Designing a nanobody against a Chloroflexota SCP2 domain

The surface that the nanobody covers on its target, an SCP2 domain-containing protein from Chloroflexota, consists of two helical stretches with a short strand and a loop between them. Leucine, methionine and phenylalanine lie there alongside threonine and arginine. Each effect described here comes from a computed assessment of a predicted structure, so neither structures nor outcomes are measured.

Target sequence: MDELNVQTLMTLLPQVFLPEQARGIAAVINFDLAGDGGGEWTVTIRNQSCTAVAGKSVSPDLSLAAKAHDILEIFSGRLDPTRALLFGKLRMTGDMRLAMRLAELFDTHDPRLRQWKK

Starting nanobody: QVQLQESGGGLVQTGGSLRLSCKASGRYDDILLMAWSRQAPGKQREFVASIFLSGGSTYYSGSVKGRFTVSRDNAKETVYLQMNDLKPEDSAVYYCAALAIEYDSGKPILKAYWGRGTQVTVSS

A model of the two together, with the target as the first chain:
């Protein structure tokens, strides 16, 4: 079993970020992750770069809420985002046009995200 | 606010085909994606397929991939599920779902809407 956890995911996000897909995008995104290993995080996309830091922005463009386990399943490709949204495992509020673009900004097929398995 | 009406269910023999339709009414421009789920007696509702209305990206469950095709016609505010090579285990009530932007106290959220379902029965 790989040791992908929320801390590792947030470290990887800038590395799997796809700068060419982010032209003209500026975004502050809060993650509110519940359960063991959860926490609050801010992911910032600006000038075709991406950062992830612990803590919550007071003025995000988009907020995502999920259990820590479920967000890891999404980014590892084991839970598709459509299923997560339909069945209440992922909730989103804020800029829904930005939300539609998020899946295209990160390479979720990167081996580092997919290495962890049961 | 958003109403979904499924049609096209019925009885079909193994190996046959059916095409389901789901007409959405109300705030269609607020719908981000539409989806199909199904529920057989005594089983949990399971995801079948989905389509993003703007870009047309599709997702399928493993049990239907290669046999079912989801599509949309935004001018008719309708999504379709083409079901080919049907098997008895595909027998279920098929539900249409939509995820739409809603405002809760001025804050945009996503809300799921579900149709009443249409029965598909595949005979041996």
């Amino acid at each position: 079993m790989d040791e992908l956890n929320v801390q590792t995911l947030m470290t990887l996000l800038p590395q799997v970020f796809l700068p060419e897909q982010a032209r003209g995008i500026a975004a502050v995104i809060n993650f509110d992750l519940a359960g063991d290993g959860g926490g609050e995080w801010t992911v910032t996309i600006r000038n075709q770069s991406c950062t992830a830091v612990a803590g919550k922005s007071v003025s995000p463009d988009l907020s995502l809420a999920a259990k820590a386990h479920d967000i890891l399943e999404i980014f590892s490709g084991r839970l598709d985002p459509t299923r997560a949204l339909l069945f209440g495992k992922l909730r989103m509020t804020g800029d829904m046009r930005l939300a539609m673009r998020l899946a295209e900004l990160f390479d979720t097929h990167d081996p580092r995200l997919r290495q962890w398995k049961k | 606010q958003v109403q979904l009406q499924e049609s096209g269910g019925g009885l079909v023999q193994t190996g046959g085909s059916l095409r389901l339709s789901c007409k959405a009414s109300g705030r269609y421009d607020d719908i981000l994606l539409m989806a199909w789920s199904r529920q057989a007696p005594g089983k949990q509702r399971e995801f079948v397929a989905s389509i993003f209305l703007s870009g047309g990206s599709t997702y399928y469950s493993g049990s239907v991939k290669g046999r079912f095709t989801v599509s949309r016609d935004n001018a008719k505010e309708t999504v379709y599920l083409q079901m080919n090579d049907l098997k008895p285990e595909d027998s279920a009530v098929y539900y249409c779902a939509a995820l739409a932007i809603e405002y809760d106290s001025g804050k945009p959220i996503l809300k799921a809407y579900w149709g009443r379902g249409t029965q598909v029965t595949v005979s041996s």

Each mutant is built on the best design so far, called the parent, and compared with it. Residues are numbered sequentially along each chain, without an antibody numbering scheme. The first parent is the starting nanobody, which cannot be placed reliably on the target.

1. The mutations A35L in CDR1 and L99H in CDR3 enlarge one side chain and make another more polar. Neither original residue has a known partner on the target. The mutant is predicted to bind worse, and the parent stays. Its placement is also uncertain, so contacts cannot explain the loss or assign it to either mutation.

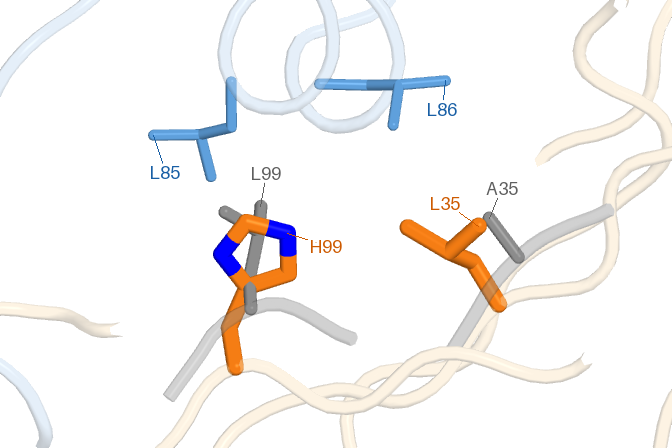
Binder mutations A35L and L99H near target L85 and L86, with old side chains in gray, new ones in orange and target residues in blue. Throughout, dashed lines are the polar contacts of just the one model drawn; the discussion ignores those that don't recur across predictions.

2. L32V shortens a hydrophobic CDR1 side chain whose contacts in the parent are undefined. The mutant ranks about level with the parent and is not kept. V32 rests against target M100, a reasonable pairing of nonpolar groups that brings no evident advantage.

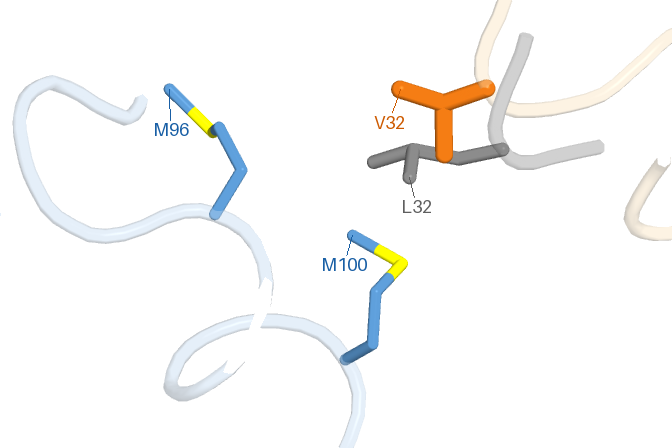
Binder mutation L32V with target M96 and M100.

3. In CDR2, Y59F removes the hydroxyl from a tyrosine with no assignable contacts. Predicted binding is essentially unchanged, and Y59 stays. The new ring lies against target D80. The hydroxyl seems to matter little in this background.

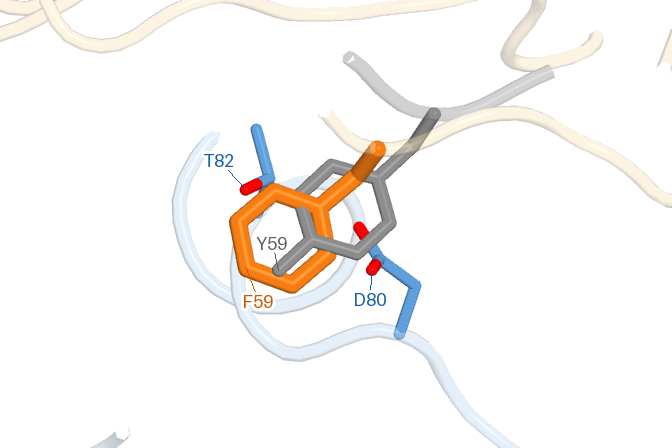
Binder mutation Y59F with target D80 and T82.

4. Two CDR3 mutations, A100E and P108L, add a negative charge and replace a rigid proline, both at positions without established partners. The calculation has no real preference between mutant and parent, so neither mutation is retained. This complex is unresolved too, and a tie between two poorly placed designs says little about what either position needs.

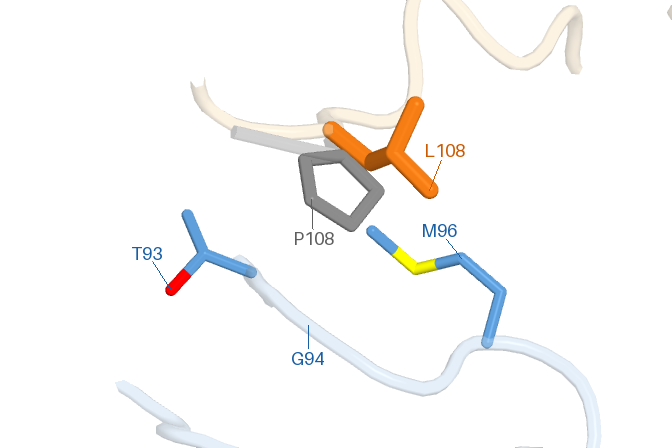
Binder mutation P108L with target T93, G94 and M96.

5. L33N in CDR1 and I101R in CDR3 exchange two hydrophobic residues, their contacts unknown, for an amide and a positive charge. The ranking hardly moves, and the parent is kept. N33 meets target T82, while R101 lies against target M96, perhaps through the nonpolar stem of arginine. Their separate effects cannot be read from the pair.

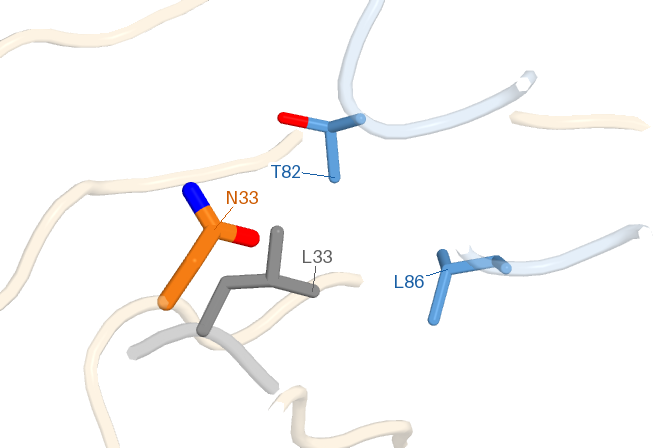
Binder mutation L33N with target T82 and L86.

6. Y59F returns in CDR2, now with L99Y in CDR3, and again the old residues have no dependable contacts. The pair is disfavored by the calculation and dropped. No reliable binding geometry emerges. Since Y59F alone is neutral, L99Y is the likelier cause, and both mutants that put a polar ring in place of L99 lose ground.

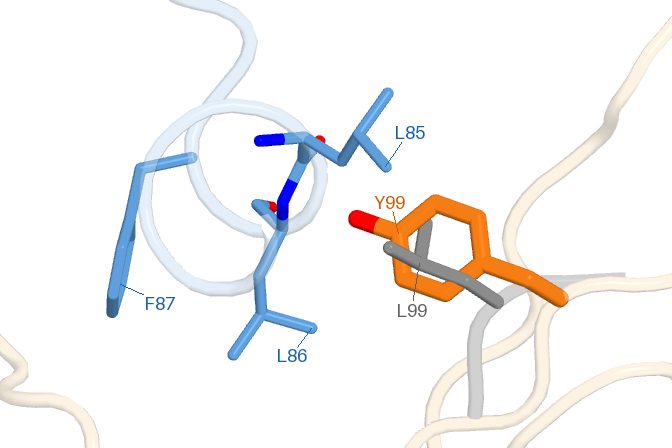
Binder mutation L99Y with target L85, L86 and F87.

7. L110R puts a long, charged side chain in place of a CDR3 leucine whose partners are undefined. The mutant is predicted to bind more weakly, so L110 remains. R110 cannot be located on the target with confidence. The position may prefer a nonpolar residue, although this mutant offers no contacts to confirm that.

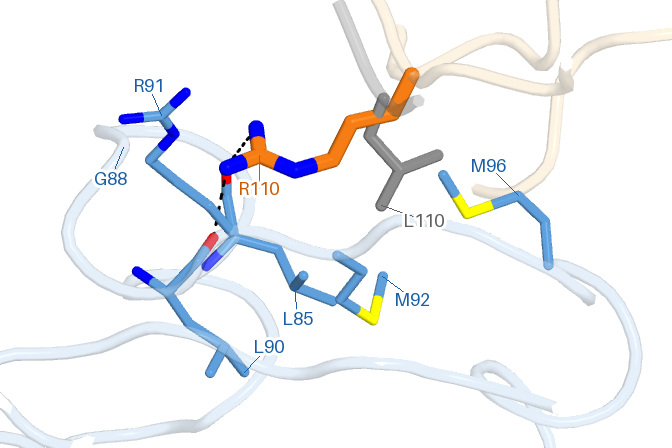
Binder mutation L110R with target residues including L85, R91, M92 and M96.

8. I109Y replaces a branched aliphatic residue in CDR3, also without defined contacts, with an aromatic one. This mutant is predicted to bind far more tightly and becomes the parent. The nanobody now has a credible position on the target, with Y109 against T93 in the target's strand. A broad ring may cover the strand better than isoleucine does and help CDR3 settle beside it.

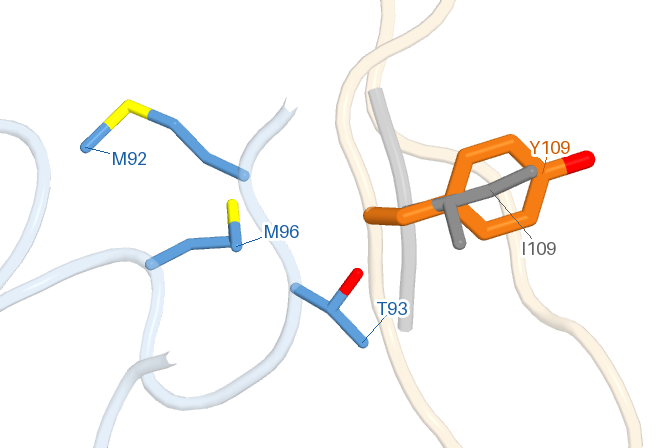
Binder mutation I109Y with target M92, T93 and M96.

9. P108L is now made alone. In the parent, this CDR3 proline sits against target G94 and M96, and its backbone forms a hydrogen bond with that of G94. The mutation is expected to reduce affinity sharply and is discarded. The complex loses its defined arrangement, possibly because leucine is too bulky here or leaves the loop too flexible. The same mutation may have passed unnoticed in mutant 4 because that parent had no settled interface to lose.

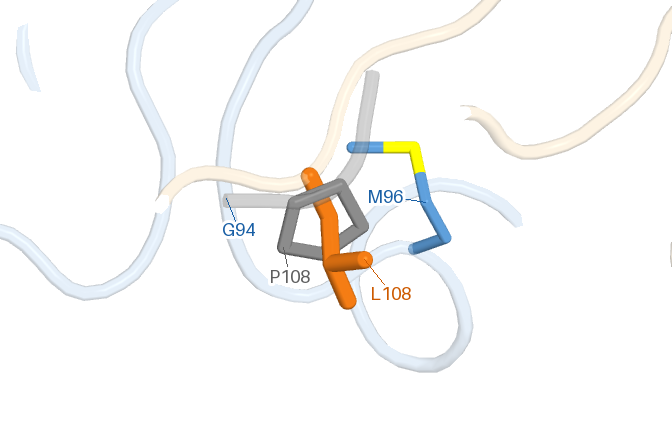
Binder mutation P108L with target G94 and M96.

10. P108Y and A112Y introduce two large rings into CDR3, where the proline contacts target G94 and M96 and the alanine contacts target L86. The mutant ranks far lower, and the parent stands. Neither tyrosine has contacts that can be trusted. Crowding at position 108 would agree with mutant 9, but the share due to A112Y is unknown.

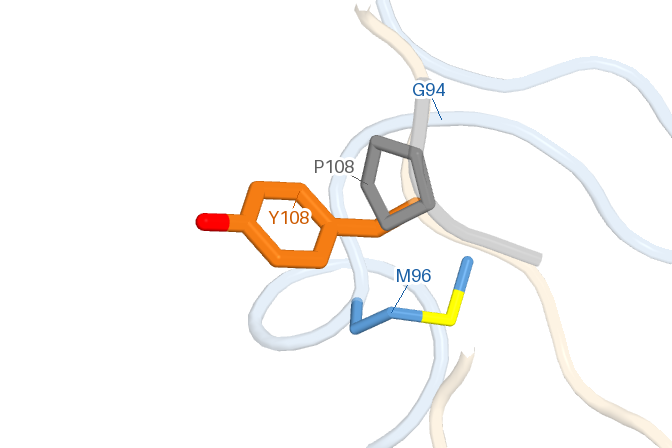
Binder mutation P108Y, laid onto the parent's pose, with target G94 and M96.

11. L33N, this time alone, alters a CDR1 leucine that nestles against target T82 and L86. Much weaker binding is predicted, so L33 is retained. N33 only grazes T82 and loses L86. Elsewhere, binder Y59 gains contact with target D80 and binder A97 with target L86, without making up the loss. An amide is probably a poor substitute for leucine against this helix, a cost that the unsettled parent of mutant 5 could have hidden.

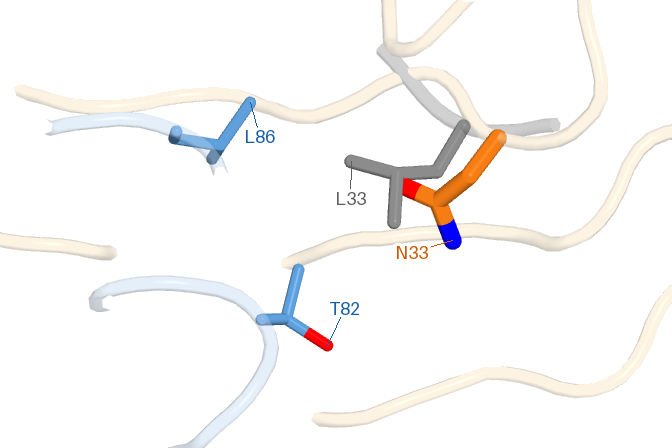
Binder mutation L33N with target T82 and L86.

12. K107E reverses the charge of a CDR3 residue that only brushes target T93. The calculation favors the mutant, which becomes the parent and carries E107 along with Y109. The glutamate makes just glancing contact with target T93 and G94, too little to explain the gain. Longer-range electrostatics or an effect on loop shape may be responsible.

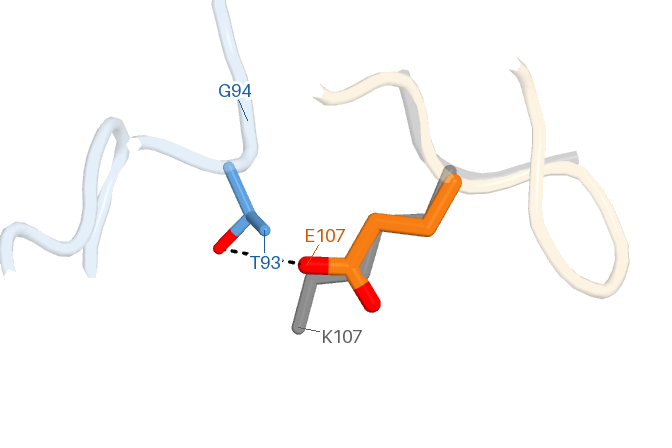
Binder mutation K107E with target T93 and G94.

13. F52W enlarges a CDR2 ring that lightly touches target T82 and M100, while Y109V shrinks the CDR3 residue lying on target T93. Together they are expected to reduce affinity, and neither is carried forward. W52 makes fuller contact with M100, and V109 still meets T93. Loss of the tyrosine ring could outweigh any benefit from tryptophan, but this pair does not separate the two.

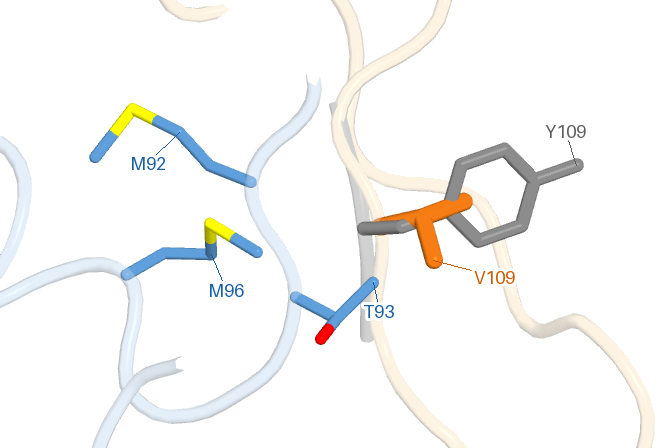
Binder mutation Y109V with target M92, T93 and M96.

14. E107Y trades the CDR3 glutamate, at the fringe of target T93 and G94, for an uncharged ring. The mutant ranks lower, leaving E107 in place. Y107 scarcely reaches T93, so its extra surface finds little use. With glutamate ahead of both lysine and tyrosine, negative charge is a plausible preference here, though no salt bridge is identified.

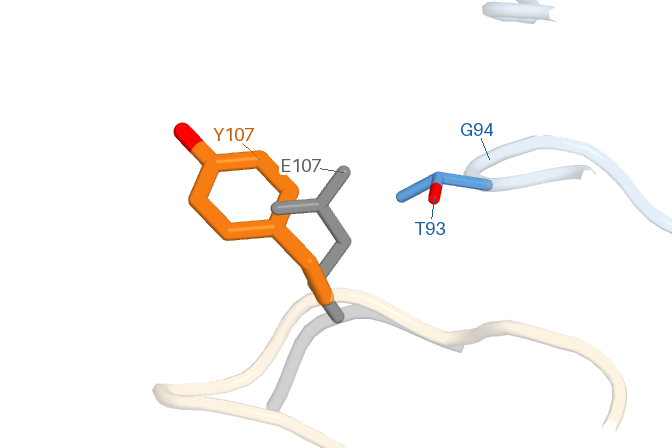
Binder mutation E107Y with target T93 and G94.

15. P108T and L110F alter the CDR3 residues on either side of Y109. In this parent, P108 touches target G94, L110 lies among target L85, M92 and M96, and the two form backbone hydrogen bonds with G94 and M92, respectively. The mutant is predicted to bind better and takes over as parent. Both hydrogen bonds persist, and T108 now leans on M96. F110 keeps the leucine's partners and also reaches target A99, while binder L99 gains contact with target L86. Phenylalanine may fill this hydrophobic patch more completely, and compact threonine may fit where leucine and tyrosine seem not to, but neither mutation can be credited alone.

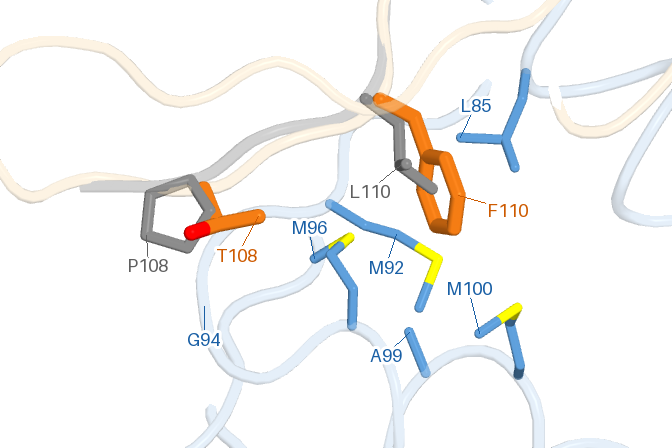
Binder mutations P108T and L110F with target L85, M92, G94, M96, A99 and M100.

16. Y109V, on its own, removes the CDR3 ring that covers target T93. The mutant is predicted to bind more weakly, and Y109 stays. V109 still contacts T93, and binder E107 gains a hydrogen bond to that same threonine, which shows that an added bond need not mean a better design. Tyrosine outranks both isoleucine and valine here, suggesting that its broad ring, or perhaps its hydroxyl, offers something that branched aliphatic residues lack.

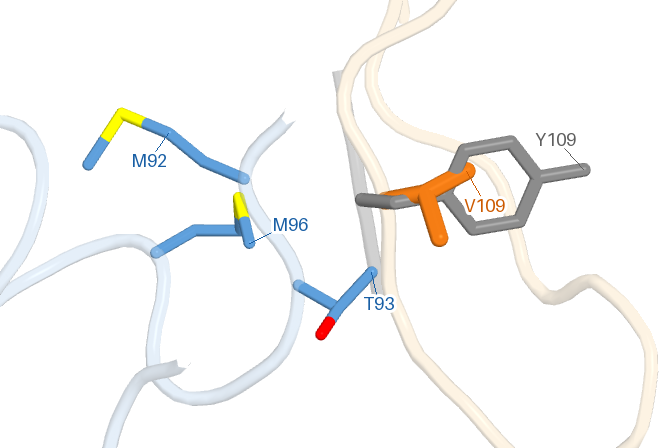
Binder mutation Y109V with target M92, T93 and M96.

The best design overall is mutant 15, which carries K107E, P108T, I109Y and L110F, all in CDR3. It ranks far higher than the starting nanobody, and its interface is predicted with confidence.

Final nanobody: QVQLQESGGGLVQTGGSLRLSCKASGRYDDILLMAWSRQAPGKQREFVASIFLSGGSTYYSGSVKGRFTVSRDNAKETVYLQMNDLKPEDSAVYYCAALAIEYDSGETYFKAYWGRGTQVTVSS

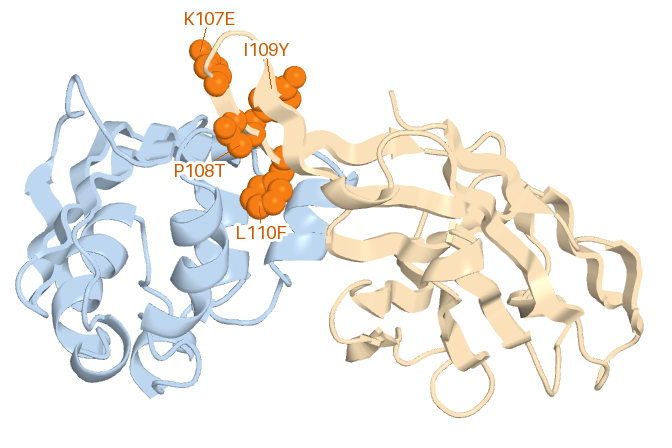
The whole final complex, with the target in pale blue, the binder in pale orange and the side chains that differ from the start as orange spheres.

Against this target, the predictions favor a CDR3 that runs beside the strand and loop, with backbone hydrogen bonds from binder positions 108 and 110 to target G94 and M92. Between them, tyrosine at 109 covers target T93 and gives the largest gain from a single mutation. Position 108 appears to need a compact residue, such as proline or threonine, and position 110 a hydrophobic one facing target L85, M92, M96 and A99, with T108 and F110 the best pair tried. Glutamate is preferred at the peripheral position 107.

On the helices, the predictions favor mostly nonpolar cover. Binder L33 lies on target T82, L99 on target L85 and L86, L32 on target M100, I101 on target M96 and A112 on target L86. The nanobody framework also takes part, though no mutant tests it: R45, F47 and W114 all meet target F87, with F47 also reaching target R83 and W114 target L86.

The calculation disfavors asparagine at binder position 33 and leucine at 108 once the interface is defined, as well as valine at 109, arginine at 110 and tyrosine in place of E107. Polar rings at 99 and tyrosines at 108 and 112 also look best avoided, although that evidence comes only from paired mutations.